The starting design was a nanobody of 118 residues, modelled against a GTP-binding protein from Methanomassiliicoccales.

Target sequence: MEKKKIIRKICLLGDGGVGKTSLISRYVLNSYSDEYIRSIGTRVSKKVIEYDDCELTLMIWDVLGQKSQKTLHAAYYRGANGVLLVCDNAREETLLHLPMWKQDLMEVTGSIPLIAIINKADLGSALSKDALAQVCSALGKSPMYTSAKSGEGVQEAFETLGSEIIEVSK

Starting nanobody: EVQLQASGGGLVQPGGSLRLSCAASGIILDDFAVSWYRQAPGKQREVVATITKTGVTAYQDSVEGRFTISRDMAKNTVYLQMNSLKPEDTAVYFCNARRRVGRTLDYWGQGTQVTVSS

All structures and binding outcomes here came from computation, not from experiment. Residues are numbered sequentially along each chain, not by an antibody scheme.

The nanobody sat against the target's acidic C-terminal helix. In CDR2, T52, K53 and T54 all hydrogen-bonded to target E164, with T54 also reaching target K141, while V56 and A58 rested against target V168. A33 of CDR1 lay against target E167. From CDR3, R100 formed salt bridges with target D53 and E167, V101 covered target E159 and T160, and T104 hydrogen-bonded to target D52. Framework D61 paired with target K170. This design was the first reference, and each round made substitutions in the reference of the moment.

Round 1 tested the A58V, R100S variant: a drop, predicted to bind the target far worse. No reliable pose emerged. Binder R100 had lain along target Y51 and bridged target D53 and E167, and serine has neither the reach nor the charge for that. Valine also added bulk where binder A58 met target V168. The missing arginine seemed the likelier cause, but the two effects could not be separated.

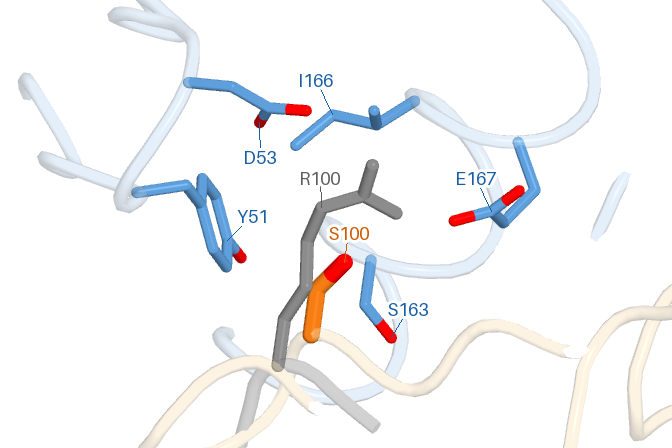
R100S beside target Y51, D53 and E167, with the old side chain in gray, the new one in orange and target residues in blue. Each close-up shows one of several predicted models, with close polar atoms joined by dashes; the text goes by what most predictions agree on, which may be fewer bonds.

After T54G and G55D in round 2, the binder was predicted to hold the target far more loosely than the reference did. The complex could not be modelled with confidence. Glycine removed the side chain that had nestled against target K141 and E164 and hydrogen-bonded to the latter. Binder G55 had made no lasting contact, but aspartate there would restrict the loop's backbone and bring negative charge toward an acidic helix. Either could have unsettled CDR2.

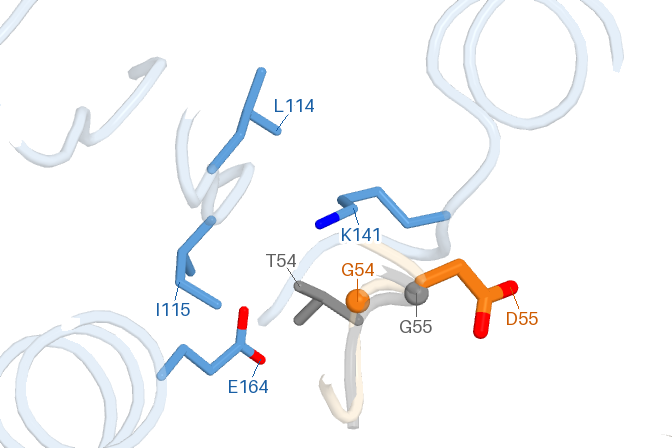
T54G and G55D near target I115, K141 and E164.

Round 3 tried V56A, which by the model's estimate left binding about unchanged. Valine had sat against target P113 and V168, whereas alanine only grazed these and E164. Elsewhere, binder R100 picked up contact with target I166. The valine's extra methyl groups apparently contributed little, or their loss was offset. The reference kept V56.

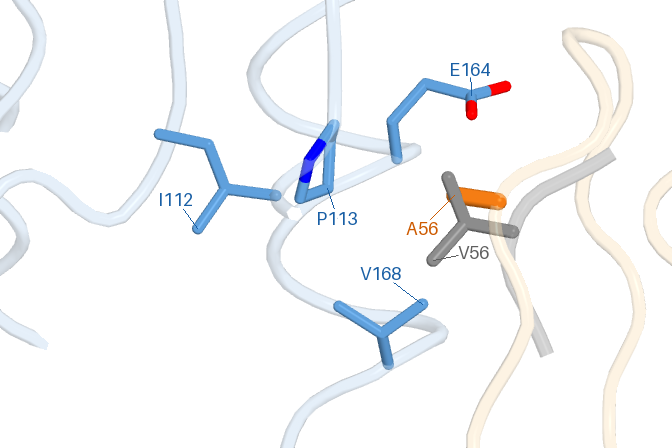
V56A with target P113, E164 and V168.

With T54N and R103K in round 4, the complex was expected to be less stable, and the pair was set aside. Asparagine preserved the hydrogen bonds to target E164 but lost both the backbone bond and the packing with target K141. Binder position 103, in CDR3, had no steady contact as either arginine or lysine. That pointed to the loss at K141 as the probable cost, though neither substitution was tested alone.

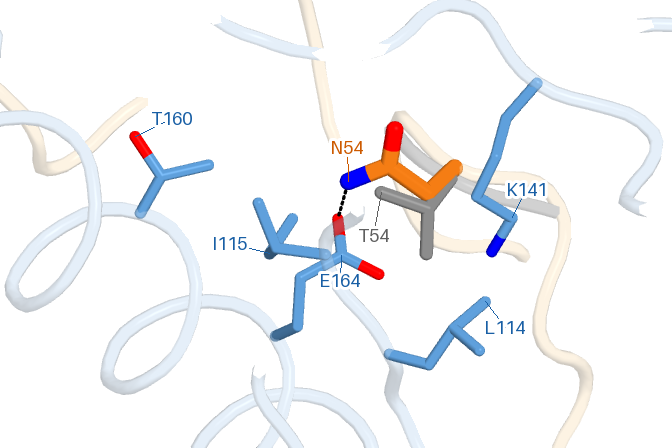
T54N with target K141, T160 and E164.

Round 5 brought R100H and V101L, and the predicted consequence was greatly weakened binding. The model found no convincing placement for the nanobody. Histidine is shorter than arginine and mostly neutral, so it was unlikely to span target D53 and E167. Leucine needed more room than binder V101 had taken against target E159 and T160. The blame could not be divided between them.

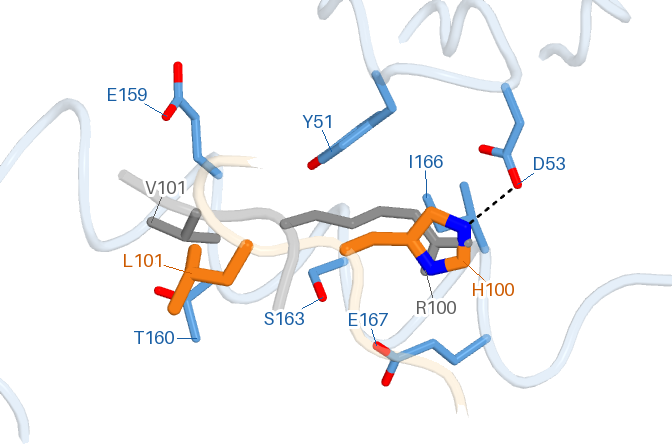
R100H and V101L with target Y51, D53, E159, T160 and E167.

Round 6 tested the K53A variant: a keeper, predicted to bind the target better. The binder's lysine had engaged target E164 only through its backbone, with no salt bridge. Alanine retained that bond and added a backbone bond to target K141. Perhaps removing a long, positive side chain let the loop settle nearer that target lysine. Target K170 also changed partners, leaving binder D61 to hydrogen-bond with binder S35 and Y37 and lie against V47. This variant became the reference.

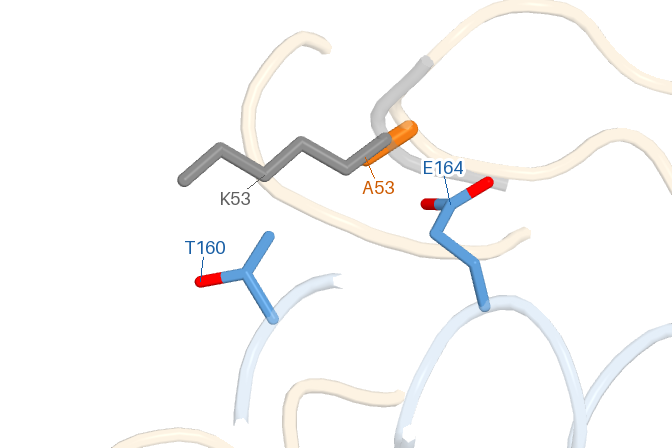
K53A near target T160 and E164.

After T54Q and V56F in round 7, the modelled binder held the target more tightly than the reference did. Glutamine gave up threonine's side-chain hydrogen bond to target E164 but kept the backbone bond, and its greater length extended the packing from target K141 and E164 to I115 and T160. Phenylalanine left target V168 and spread over target I112, P113 and L114, a nonpolar stretch suited to an aromatic ring. Broader surface contact was a plausible source of the gain, with each substitution's share unknown. Both were carried forward.

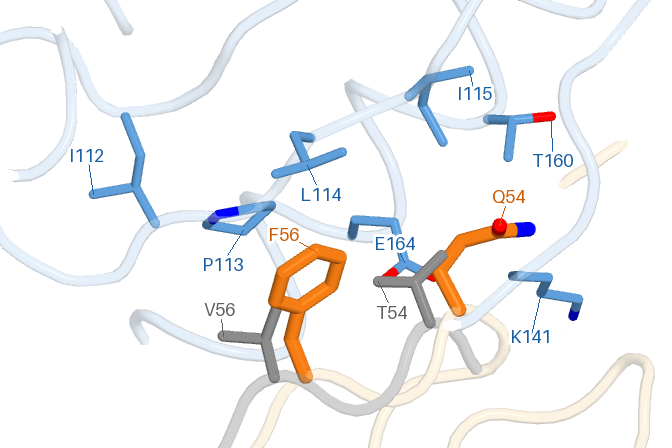
T54Q and V56F with target I112, P113, L114, I115, K141, T160 and E164.

Round 8 combined T52K and F56L, which the prediction suggested would weaken binding severely. No trustworthy pose remained. Lysine might look like a natural partner for target E164, but binder T52 already fitted closely against that glutamate and hydrogen-bonded to it, and a much longer side chain may have had nowhere to go. Leucine meanwhile replaced the ring lying over target I112, P113 and L114. Since both valine and alanine had been tolerated at binder position 56, the lysine was the stronger suspect.

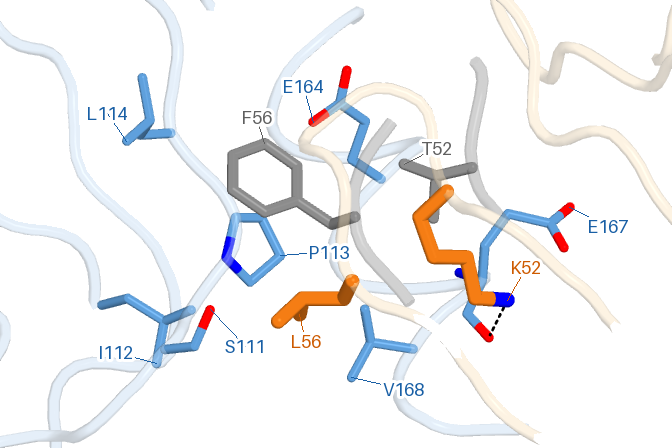
T52K and F56L with target I112, P113, L114, E164 and E167.

Once the binder acquired F56Y and R98E in round 9, the computed complex was far less stable. Its geometry was too uncertain for contacts to be read. Tyrosine added a hydroxyl to a ring that had occupied a nonpolar patch. Binder R98, in CDR3, had been close to the like charge of target K170, so glutamate might have relieved a repulsion, but it also put an acid into a loop facing several target carboxylates. Which change mattered more stayed unresolved.

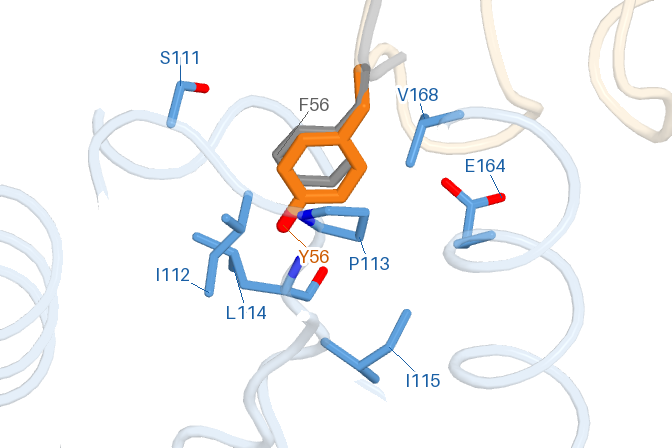
F56Y, laid onto the earlier design's pose, near target I112, P113 and L114.

Round 10 made the single substitution L29F, and its predicted consequence was essentially preserved binding. Neither leucine nor phenylalanine at this CDR1 position kept any steady contact with the target, so the larger ring presumably had nothing to gain or disturb at the interface. It was not carried forward.

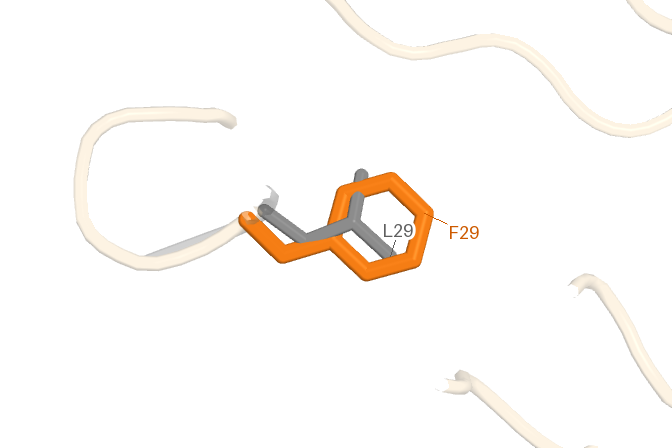
L29F, with no target residue close enough to be drawn.

Round 11 tested the A33R variant: a drop, with far worse predicted binding. Arginine stayed against target E167, as alanine had, and added a salt bridge to it. Binder R98 also ceased to sit near target K170, but binder S35 lost its hydrogen bond to that lysine. These contacts hardly accounted for so large a decline. One inference was that position 33 had room only for a small residue, and that the arginine pushed neighbouring parts of the interface out of place.

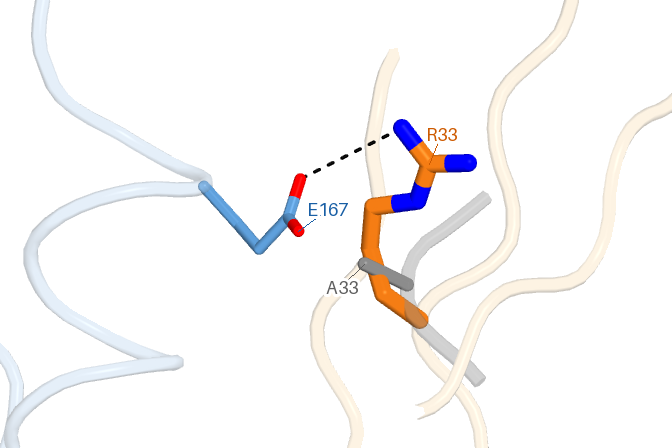
A33R beside target E167.

After T52H, A53Y, Q54K and R100V in round 12, the binder was expected to grip the target far more loosely than the reference did. It no longer docked in a dependable way. Two small CDR2 residues that bonded to target E164 had become bulky rings, and binder position 54 now carried a positive charge beside target K141. Valine at binder position 100 could not reproduce the salt bridges to target D53 and E167. With so much disturbed at once, no single cause could be assigned.

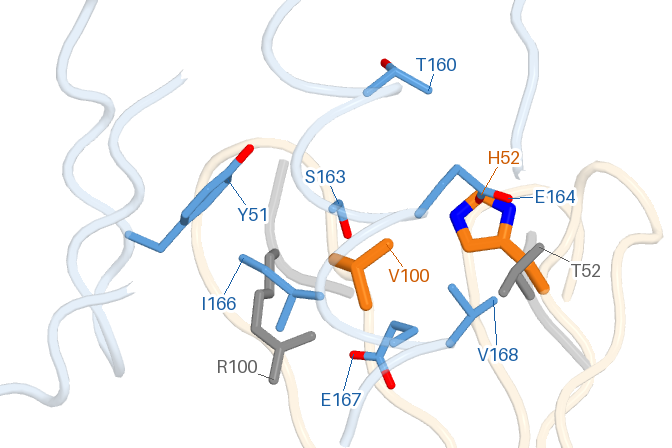
R100V and T52H, laid onto the earlier design's pose, with target Y51, E164, I166 and E167.

Round 13 introduced Q54Y, F56A, T57I and T104N, which together were predicted to strengthen binding. Tyrosine kept the glutamine's contacts with target I115, K141, T160 and E164, including the backbone bond, and also reached target M144. A broad ring suits such a surface of nonpolar side chains and the aliphatic stems of charged ones. Alanine at binder position 56 retained only target P113, and I57 brushed target V168, where threonine had made no steady contact. N104 still touched and hydrogen-bonded to target D52, though without threonine's backbone bond.

Binder R98 also lost its unfavorable proximity to target K170, forming a salt bridge with target D53 and leaning on E167. The tyrosine and this new pairing were both plausible contributors, but nothing isolated either. All four substitutions entered the reference.

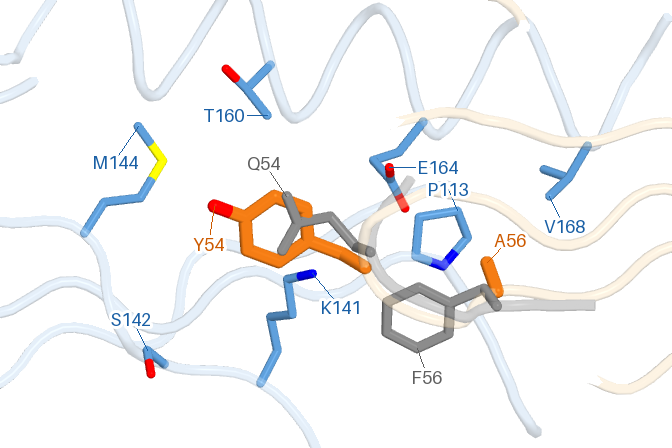
Q54Y and F56A with target P113, K141, M144, T160 and E164.

With V101S in round 14, the modelled complex was less stable. Valine had covered target E159 and T160, while serine made only a glancing contact with T160, and binder R98 lost its packing against target E167. Although these target residues are polar, the result suggested that their carbon portions favored a nonpolar neighbour over a small hydroxyl. V101 was retained.

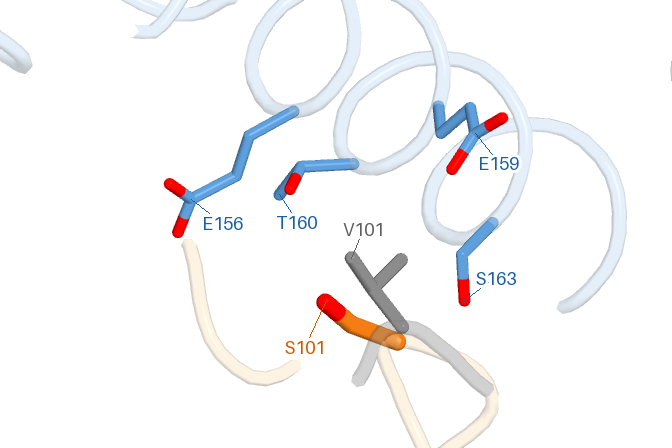
V101S with target E156, E159, T160 and S163.

Round 15 paired S35N with R100L, and the computed consequence was weakened binding. Leucine preserved the arginine's packing with target Y51, S163 and I166 but could not form its salt bridges to target D53 and E167. Binder R98 gained a bridge to E167 while losing its packing there, and binder V101 slipped off target E159. Asparagine at binder position 35 only skimmed E167, and the hydrogen bonds from binder positions 35 and 37 to target K170 both disappeared. Either set of lost polar contacts could explain the decline, and the reference stood.

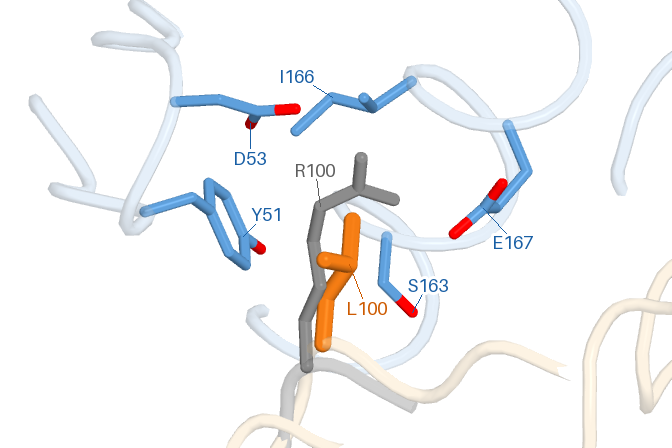
R100L with target Y51, D53, S163, I166 and E167.

The best design overall was the one from round 13, which differed from the start by K53A, T54Y, V56A, T57I and T104N. Its predicted binding was far better than that of the starting nanobody, and its interface was modelled with confidence. Besides the contacts already described, binder D30 formed a salt bridge and a backbone bond with target K141, and binder T50 lay against target E167. Framework R71 sat near the like charge of K141, a possible liability.

Final nanobody: EVQLQASGGGLVQPGGSLRLSCAASGIILDDFAVSWYRQAPGKQREVVATITAYGAIAYQDSVEGRFTISRDMAKNTVYLQMNSLKPEDTAVYFCNARRRVGRNLDYWGQGTQVTVSS

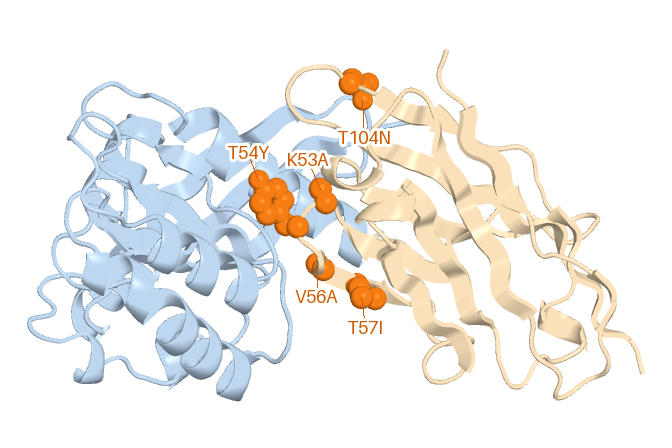
The whole final complex, with the target in pale blue, the binder in pale orange and the side chains that differ from the start as orange spheres.

For this target, the predictions favored a CDR2 fitted closely around target E164 and K141. That meant a compact hydrogen-bonding threonine at binder position 52, alanine at 53 leaving the backbone to make the bonds, and a large side chain at 54, tyrosine in the best design, covering target I115, M144 and T160. Position 56 was more permissive, accepting alanine, valine or phenylalanine. In CDR3 the predictions favored arginines at 98 and 100 facing target D53 and E167, valine at 101 over target E159 and T160, and a small polar residue at 104 for target D52. Binder S35 and Y37 supplied hydrogen bonds to target K170, and A33 fitted against target E167.

The clearest things to avoid were arginine at binder position 33 and serine at 101, each unfavorable on its own. Every variant that replaced R100 or enlarged T52 also fared worse, though always alongside other substitutions. Despite the acidic surface, the predictions did not reward simply adding positive charge, and appeared to favor it only where the side chain had room to reach its partner.